# Reshaping an antibody against a Listeria transposase-family protein

The site on this target, a protein annotated as a transposase or inactivated derivative from Listeria fleischmannii, posed a problem of mixed chemistry. Its helices and a short connecting loop placed acidic, basic, aliphatic and aromatic side chains close together. An antibody Fv had to cover the greasy patches while accommodating both kinds of charge.

Target sequence: MTINKTSFEKRLCIVKEVLETKKSRNLVAKENNLSCATVRDWIDRYQTFGKNGLHPYKTKAKYSSETKQNAVEDVLYQGASQRTVMRKYKISSSAVLRAWISNYNKQKDLKKYWKRAF

Starting Fv: VH: QVQLVQSGAEVKKPGSSVKVSCKASGGSISNSQISWVRQAPGQGLEWMGWIVMSVGYTNYAQKFQGRVIITADESSNTAYMELNSLKSEDTAVYYCAKILQVRVPGDDVPYRGGFDIWGQGTMVTVSS VL: DIVLTQTPLSLPVSLGDQASISCRSSQSLLSKRSGTQLHWYLQKPGQSPKLLIYKASNRFSGVPDRFSGSGSGTDFTLKISRVEAEDLGVYFCSQDLLYFPITFGAGTKLELK

The predicted pose of the binder on its target:
């Protein structure tokens, strides 16, 4: 599996070149041997999460078990909307939250979930 | 403000099924949880299950697992409960009920506080 | 399942009396995130249940101040300071602690002597 090896510092430089100059995403992508989709993804992450959105493999996949549990509880037991829960816990997409809910359901189907100590 | 209006009474034979509707008026229940609770004549209240309206997630009491199907139609603001393989002991009034969402300042996520709104009830009679 | 034991099951009163109804849980109903998950309902004859008290001690909107709830952990009490005719009916406690099926007490019938 090929992983994009562009460093945080290089990603930040590329994003700033697009945002702070008149160069197009297409031109900046071409100059750096990147797809336009990759540069667009980095710009979107920067505008959403700031510099932290540009760290390779660091900030976007990391949610504690407690956060996942609280988010699922908020939707399934407290009646919170998905949008409210995503905003509260800074969840990147509804697909991520729905996956956590789906995983909770699979564990419940094993009939072990109802124990308080879980 | 929100009211839950249920479908009318039904008389059923053993082995058949019943599907009760619960329509909200005066406000949306799309971001809420709807439970179904029944009460046999002269008896207490028995929780059957709930649905989270926005995601369609259901949870059923073990007693009803395999016989009950709770569904939602978010566009019509309506929840449904279907009970299959009816027996005489299923004779009861069936209620839908909405979770109370208690809001705390400084927290966007509500906390549940029981059921604040109940439908009027639907009598289902199962007899030969 | 969490068992709620109500006492008494029948409570004969005269109008104007004080009434007190107990609900005991087989385990603590205190939730770390949500507080105490014990609620009280009144079901008048021929009607749906109506919420009176949520989270042990909070009166629901429109409930007269003669109703009060108290207790913590496993032992809870509903009090009516002066019973009125509109208060007659069956009182249920209920718990909705996370990860447990929702359960109700058997009910306490408040009725005239």
């Amino acid at each position: 599996m090929t992983i994009n090896k562009t460093s945080f510092e290089k990603r930040l430089c590329i994003v700033k070149e697009v945002l702070e100059t008149k160069k197009s995403r297409n031109l900046v992508a071409k100059e750096n041997n990147l797809s336009c989709a990759t540069v667009r993804d980095w710009i979107d992450r920067y505008q959403t999460f700031g510099k932290n959105g540009l760290h390779p493999y660091k900030t976007k996949a990391k949610y504690s078990s407690e956060t996942k549990q609280n988010a699922v509880e908020d939707v399934l037991y407290q009646g919170a909307s998905q949008r409210t829960v995503m905003r509260k816990y800074k969840i990147s997409s509804s697909a991520v939250l729905r996956a956590w809910i789906s995983n909770y359901n699979k564990q419940k189907d094993l009939k072990k979930y109802w124990k308080r100590a879980f | 403000q929100v009211q839950l209006v249920q479908s009318g009474a039904e008389v059923k034979k053993p082995g058949s099924s019943v599907k009760v509707s619960c329509k909200a008026s005066g406000g949306s229940i799309s971001n809420s949880q709807i439970s179904w609770v029944r009460q046999a004549p002269g008896q207490g209240l028995e929780w059957m299950g709930w649905i989270v309206m926005s995601v369609g997630y259901t949870n059923y009491a073990q007693k009803f697992q395999g016989r009950v199907i709770i569904t939602a139609d978010e566009s019509s603001n309506t929840a449904y409960m279907e009970l299959n393989s009816l027996k005489s002991e299923d004779t009861a009034v069936y209620y839908c009920a909405k979770i109370l969402q208690v809001r705390v300042p400084g927290d966007d996520v509500p906390y549940r506080g029981g059921f604040d709104i109940w439908g009027q009830g639907t009598m289902v009679t199962v007899s030969s | 399942d969490i068992v709620l034991t109500q006492t008494p099951l029948s409570l004969p009163v005269s109008l104007g009396d004080q009434a007190s109804i107990s609900c005991r849980s087989s385990q603590s109903l205190l939730s770390k995130r949500s507080g105490t998950q014990l609620h009280w309902y009144l079901q008048k004859p021929g009607q749906s249940p109506k919420l009176l008290i949520y989270k042990a001690s909070n009166r629901f909107s429109g409930v007269p101040d003669r109703f009060s709830g108290s207790g913590s952990g496993t032992d809870f009490t509903l009090k009516i300071s002066r019973v009125e005719a509109e208060d007659l009916g069956v009182y249920f406690c209920s718990q909705d602690l996370l990860y447990f099926p929702i359960t109700f007490g058997a009910g306490t019938k408040l009725e005239l002597k």

All structures and binding effects here were predicted by computation, and none was measured. Binder residues are labelled HC (heavy chain) or LC (light chain), and unlabelled residues belong to the target. Numbering is sequential along each chain. Each step was compared with the baseline, the best design up to that point. Substitutions came in groups, so explanations for single residues are inferences.

## Step 1: HC Pro110 to Leu, LC Pro101 to Glu

This pair was predicted to be unfavorable for binding. HC Pro110 in CDR-H3 had rested on Ala80, and LC Pro101 in CDR-L3 on Trp114. Replacing prolines may have loosened the loops, but the variant could not be placed reliably on the target.

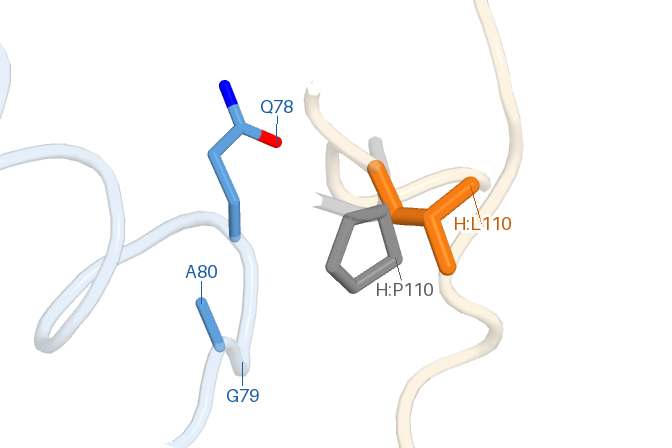
HC Pro110 to Leu, laid onto the earlier pose beside Gln78, Gly79 and Ala80, with the old side chain gray, the new one orange and target residues blue. Only one of the repeated predictions is pictured each time, with dashes for its possible hydrogen bonds; a bond that most other predictions lack is treated as absent in the text.

## Step 2: LC Ser34 to Thr, LC Tyr99 to Asn

Predicted affinity after these substitutions stood below the baseline's. LC Ser34 in CDR-L1 had hydrogen-bonded to Gln78. LC Tyr99 in CDR-L3 had hydrogen-bonded to Gln69 and Glu73 and lain against Glu73, Tyr77, Tyr104, Tyr113 and Phe118. Asparagine offers much less surface, though no dependable pose showed what was lost.

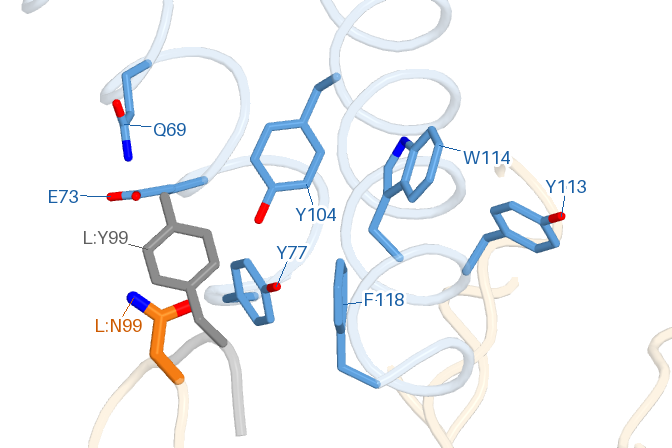
LC Tyr99 to Asn, with target residues including Gln69, Glu73, Tyr77 and Tyr104.

## Step 3: HC Arg112 to Asn, LC Tyr99 to Phe

With these in place, the modelled binder plausibly bound worse. HC Arg112 in CDR-H3 had hydrogen-bonded to the Tyr77 backbone and, through its own backbone, to Gln78. Phenylalanine lacks the hydroxyl of LC Tyr99, but the pose was too uncertain to implicate either change.

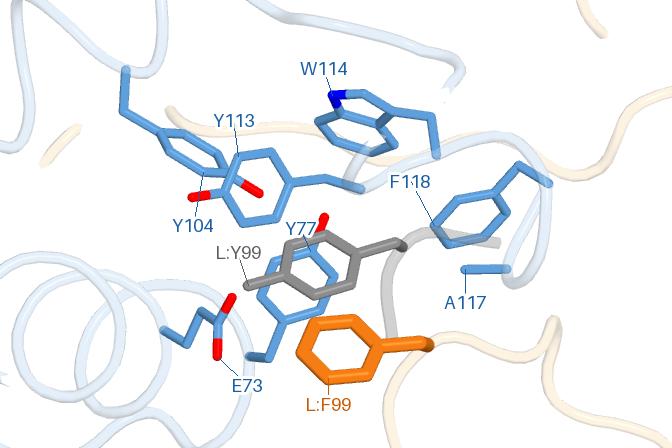
LC Tyr99 to Phe, with target residues including Glu73, Tyr77, Tyr104 and Tyr113.

## Step 4: HC Arg112 to Glu, LC Phe100 to Leu

For predicted binding, this pair was inconsequential. HC Glu112 lost the arginine's hydrogen bonds, and LC Leu100 lost a glancing contact with Trp114. The pose shifted, breaking the salt bridges from HC Asp107 to Lys88 and HC Asp108 to Arg87. New contacts, including those of HC Tyr111 with Tyr77 and Gln78, may have compensated.

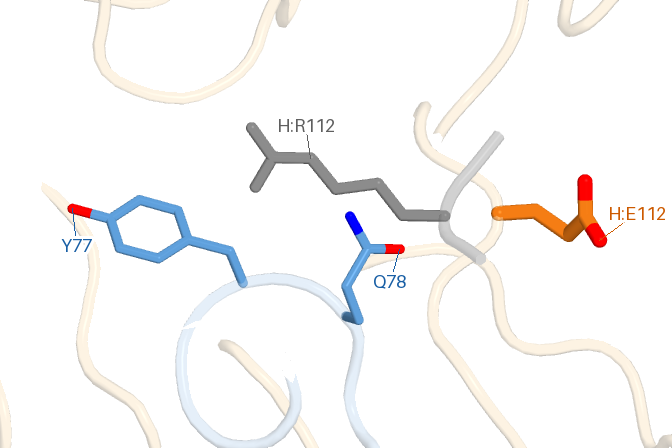
HC Arg112 to Glu, beside Tyr77 and Gln78.

## Step 5: HC Arg112 to Ala, LC Lys32 to Arg, LC Leu98 to Pro

With these substitutions, predicted binding appeared enhanced, and the variant became the baseline. LC Lys32 in CDR-L1 had lacked a stable partner, whereas arginine hydrogen-bonded to Asn70 and formed a salt bridge with Glu73. Its guanidinium group, with several hydrogen-bond donors, probably suited this acidic patch. HC Ala112 kept the backbone bond to Gln78 and nestled against that residue, while LC Pro98 covered Tyr77 as leucine had. None of the three could be credited alone.

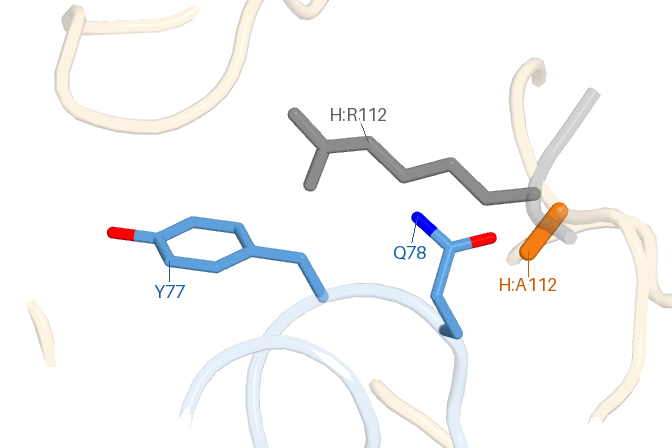
HC Arg112 to Ala, beside Tyr77 and Gln78.

## Step 6: HC Trp50 to Ile, HC Asp107 to Tyr

This pair was predicted to be strongly unfavorable. HC Trp50 in CDR-H2 had lain against Tyr77, and HC Asp107 in CDR-H3 had paired with Lys88. An aromatic face and a complementary charge vanished together, and no trustworthy pose emerged to separate their effects.

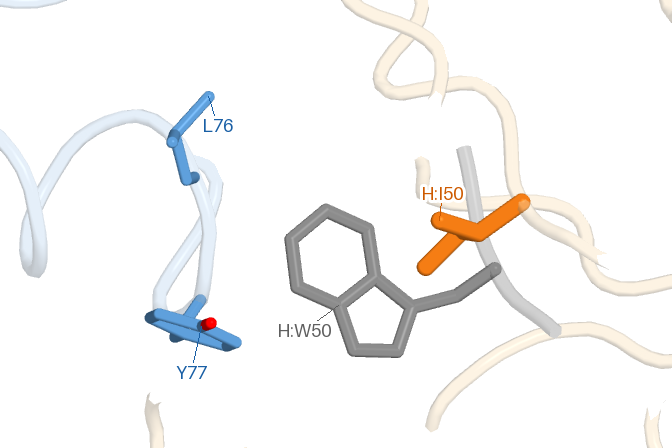
HC Trp50 to Ile, beside Leu76 and Tyr77.

## Step 7: LC Tyr99 to Ile, LC Phe100 to Lys

Computed affinity stood about level with the baseline's. LC Ile99 kept a backbone hydrogen bond to Tyr77 but lost the tyrosine's contacts with Gln69, Glu73, Tyr104 and Trp114. LC position 100 had no lasting contact before or after. The contacts did not explain why so much loss was tolerated.

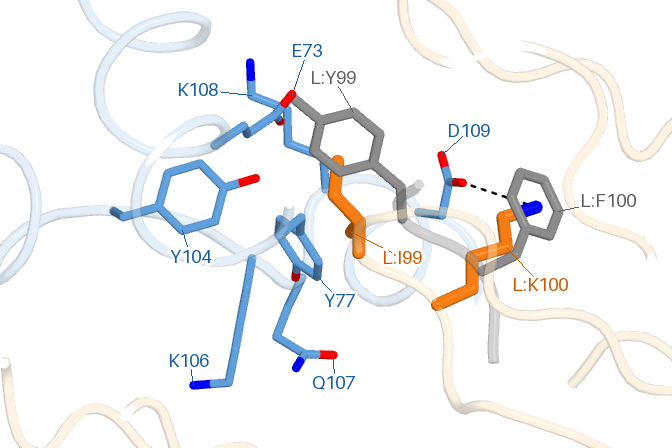
LC Tyr99 to Ile and LC Phe100 to Lys, with target residues including Glu73, Tyr77, Tyr104 and Lys108.

## Step 8: HC Ser54 to Thr, LC Pro101 to Trp

The modelled binder plausibly bound about as well as before. HC Ser54 in CDR-H2 had only grazed Gln82, and LC Pro101 had no persistent partner in this baseline. Neither replacement engaged the target, so the added bulk apparently went unused.

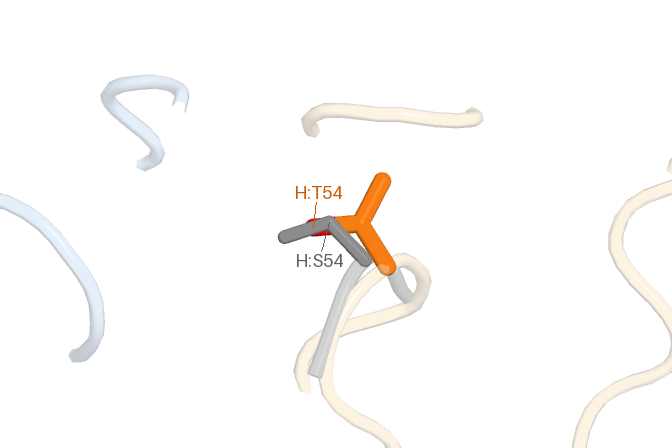
HC Ser54 to Thr, with no target residue near enough to be drawn.

## Step 9: HC Tyr111 to Gln, LC Tyr99 to Trp

For predicted binding, this pair was beneficial, and it was carried forward. HC position 111 in CDR-H3 merely brushed Gln78 either way. LC Trp99 gave up Gln69 and Trp114 but kept the hydrogen bonds to Glu73 and Tyr77, and its ring lay against Val72, Glu73, Tyr77 and Tyr104. Indole combines a broad nonpolar face with a hydrogen-bond donor, making it the likelier contributor.

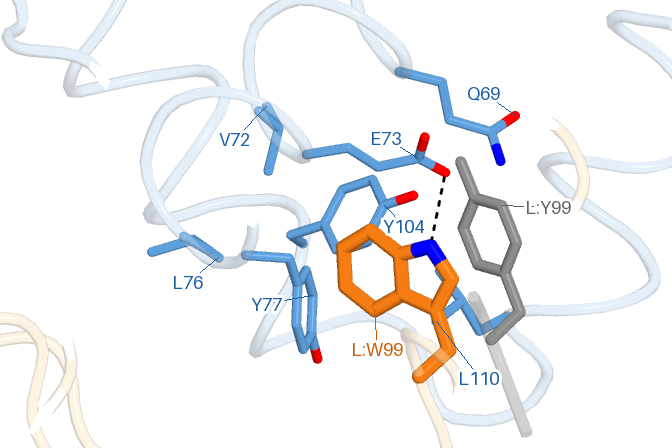
LC Tyr99 to Trp, with target residues including Val72, Glu73, Tyr77 and Tyr104.

## Step 10: HC Pro110 to Ser, LC Trp99 to Arg

In the presence of this pair, predicted binding appeared sharply diminished. LC Arg99 formed a salt bridge with Glu73 but lost all the indole's packing and the backbone bond to Tyr77. HC Ser110 left Ala80 and only skimmed Gln78. A new charge pair evidently could not offset the combined losses.

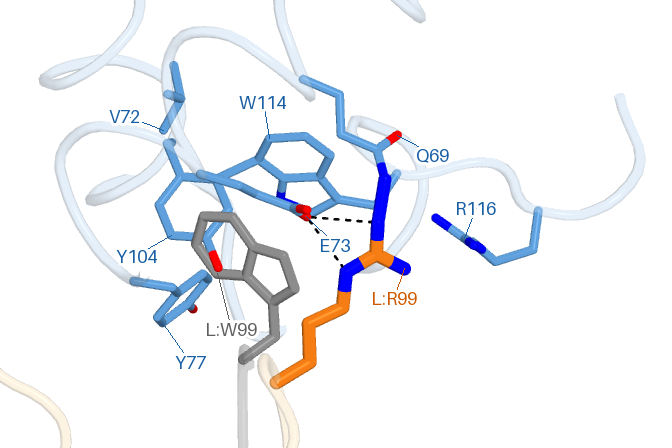
LC Trp99 to Arg, with target residues including Val72, Glu73, Tyr77 and Tyr104.

## Step 11: HC Pro110 to His, LC Arg32 to Val, LC Ser34 to Asn

This set was predicted to be strongly unfavorable. HC His110 lost the proline's contact with Ala80, and LC Val32 lost the arginine's contacts with Asn70, Glu73 and Phe118. HC Gln101 also released the Gly79 backbone. LC Asn34 gained a hydrogen bond to Gln78, apparently too little in return.

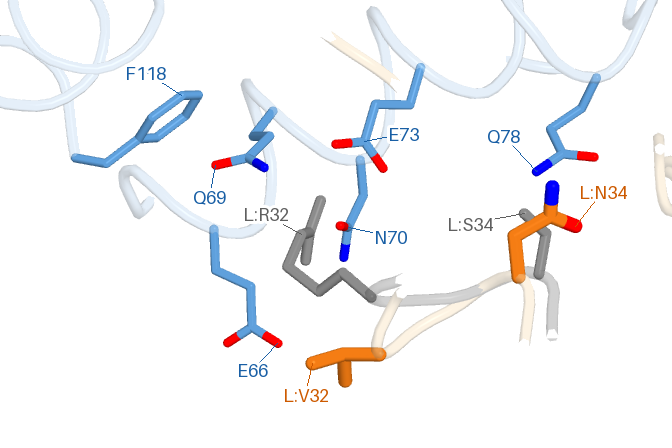
LC Arg32 to Val and LC Ser34 to Asn, with target residues including Asn70, Glu73, Gln78 and Phe118.

## Step 12: HC Tyr57 to Phe, LC Arg32 to Gln, LC Arg33 to Lys

Predicted affinity stood roughly level with the baseline's. HC Phe57 in CDR-H2 kept Leu76 and Ile101, trading a hydrogen bond to Asn105 for packing on Tyr104. LC Gln32 retained only a light touch on Phe118. LC Lys33 lost the arginine's bonds to Asn70 and Glu73 but preserved the Asp74 salt bridge and Tyr89 hydrogen bond. One well-placed cation in CDR-L1 may have sufficed.

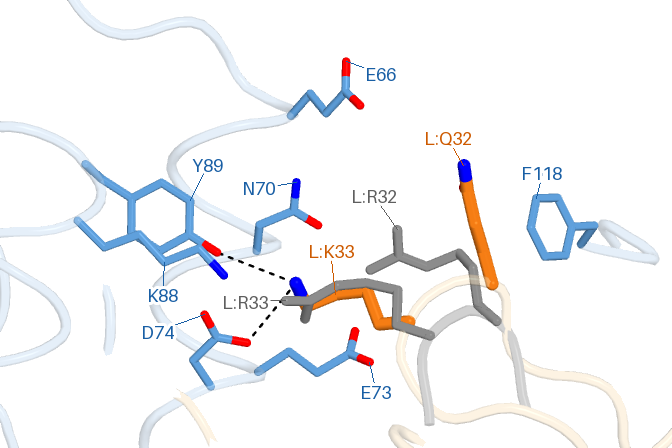
LC Arg33 to Lys and LC Arg32 to Gln, with target residues including Asn70, Glu73, Asp74 and Tyr89.

## Step 13: HC Asp107 to Glu, LC Arg33 to Thr

With these in place, the modelled binder plausibly bound worse. HC Glu107 kept its charge yet lost Lys88, suggesting that side-chain length mattered. LC Thr33 offered just a hydrogen bond to Glu73, where arginine had engaged Asn70, Glu73, Asp74 and Tyr89. Removing the like-charge encounter between LC Arg33 and Lys88 did not make up the difference.

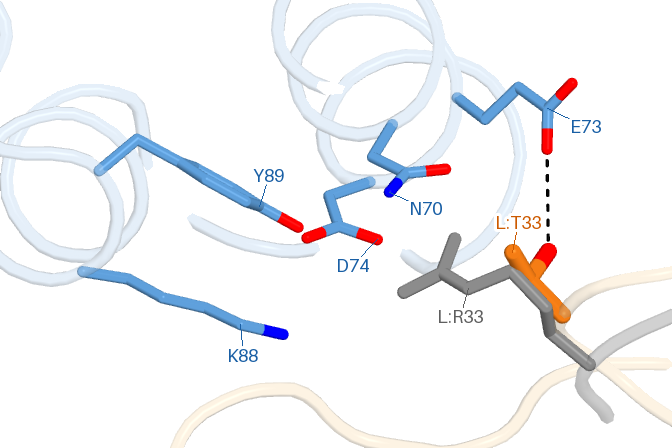
LC Arg33 to Thr, beside Asn70, Glu73, Asp74, Lys88 and Tyr89.

## Step 14: HC Asp108 to Ala, HC Val109 to Leu, LC Trp99 to Tyr

For predicted binding, this set was harmful. LC Tyr99 still hydrogen-bonded to Glu73 but no longer packed against Val72 or Tyr77. In CDR-H3, HC Ala108 gave up a marginal contact with Arg87, and HC Leu109 exchanged Gln78 for Thr84. The neighboring HC Asp107 and HC Pro110 lost Lys88 and Ala80, so the larger leucine may have disturbed the loop.

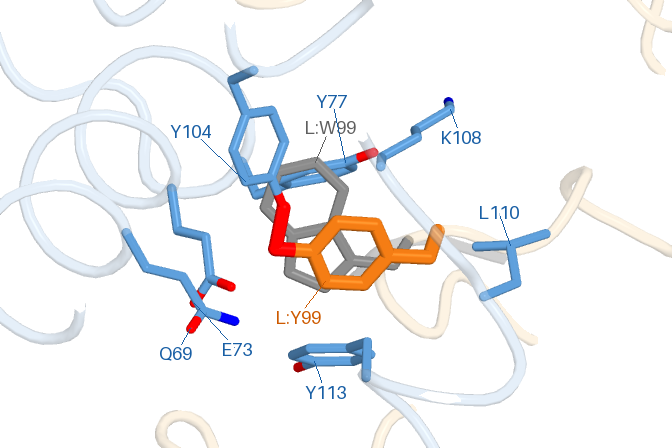
LC Trp99 to Tyr, with target residues including Glu73, Tyr77, Tyr104 and Tyr113.

## Step 15: HC Met53 to Pro, HC Tyr57 to Thr

With this pair, predicted binding appeared enhanced, giving a new baseline. HC Thr57 kept Leu76 but relinquished Ile101 and Asn105. HC position 53 had no stable target contact as either residue, and HC Pro110 gained packing on Gly79. These contacts did not readily explain the gain, though proline might have stiffened CDR-H2 in a useful shape.

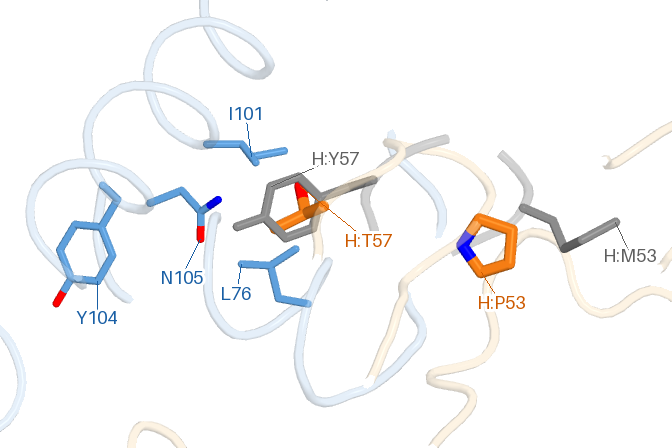
HC Tyr57 to Thr and HC Met53 to Pro, with Leu76, Ile101, Tyr104 and Asn105.

## Step 16: LC Ser34 to Gly, LC Pro101 to Gln

This pair was predicted to be neutral. LC Ser34 had scarcely reached Gln78, and neither LC Pro101 nor the new residues held the target. Small changes elsewhere, including a hydrogen bond gained from HC Gln101 to the Gln78 backbone and one lost from LC Arg33 to Asn70, may have cancelled.

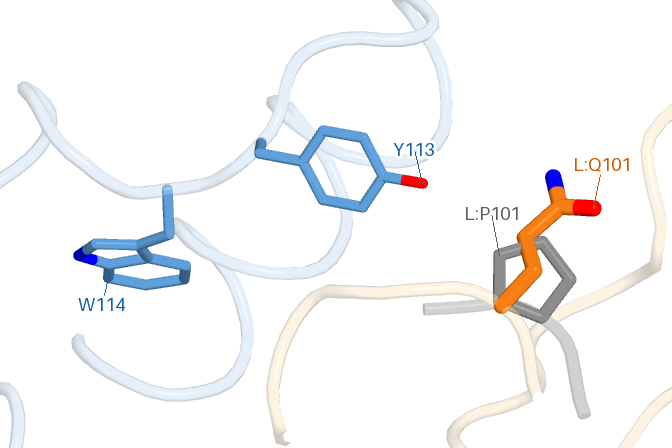
LC Pro101 to Gln, beside Tyr113 and Trp114.

## The resulting design

The best design came from step 15 and included the substitutions of steps 5 and 9. It was predicted to bind far better than the start, with moderate confidence in the modelled interface.

Final Fv: VH: QVQLVQSGAEVKKPGSSVKVSCKASGGSISNSQISWVRQAPGQGLEWMGWIVPSVGTTNYAQKFQGRVIITADESSNTAYMELNSLKSEDTAVYYCAKILQVRVPGDDVPQAGGFDIWGQGTMVTVSS VL: DIVLTQTPLSLPVSLGDQASISCRSSQSLLSRRSGTQLHWYLQKPGQSPKLLIYKASNRFSGVPDRFSGSGSGTDFTLKISRVEAEDLGVYFCSQDLPWFPITFGAGTKLELK

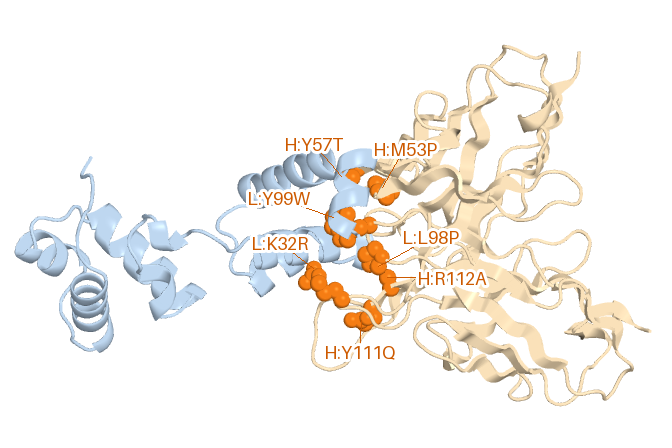
The final complex, with the target pale blue, the binder pale orange and side chains that differ from the start as orange spheres.

## What the predictions favored

The predictions favored nonpolar cover for Leu76 and Tyr77, supplied by HC Trp50, HC Val52, HC Thr57 and LC Pro98. Tryptophan at LC 99 fared best, spanning Val72, Tyr77 and Tyr104 while hydrogen-bonding to Glu73, although isoleucine had matched tyrosine there.

Acidic Glu66, Glu73 and Asp74 were met by arginines at LC 32 and 33, with glutamine and lysine tolerated as a pair. Basic Lys88 and Arg87 were met by HC Asp107 and HC Asp108. Compact residues suited the stretch from Gln78 to Ala80: HC Val109, HC Pro110 and HC Ala112.

The changes to avoid were replacing HC Pro110 or HC Asp107, removing the charge at LC 33, shrinking HC Trp50, and putting asparagine or arginine at LC 99. Each appeared only in variants predicted to bind worse, though always alongside other substitutions.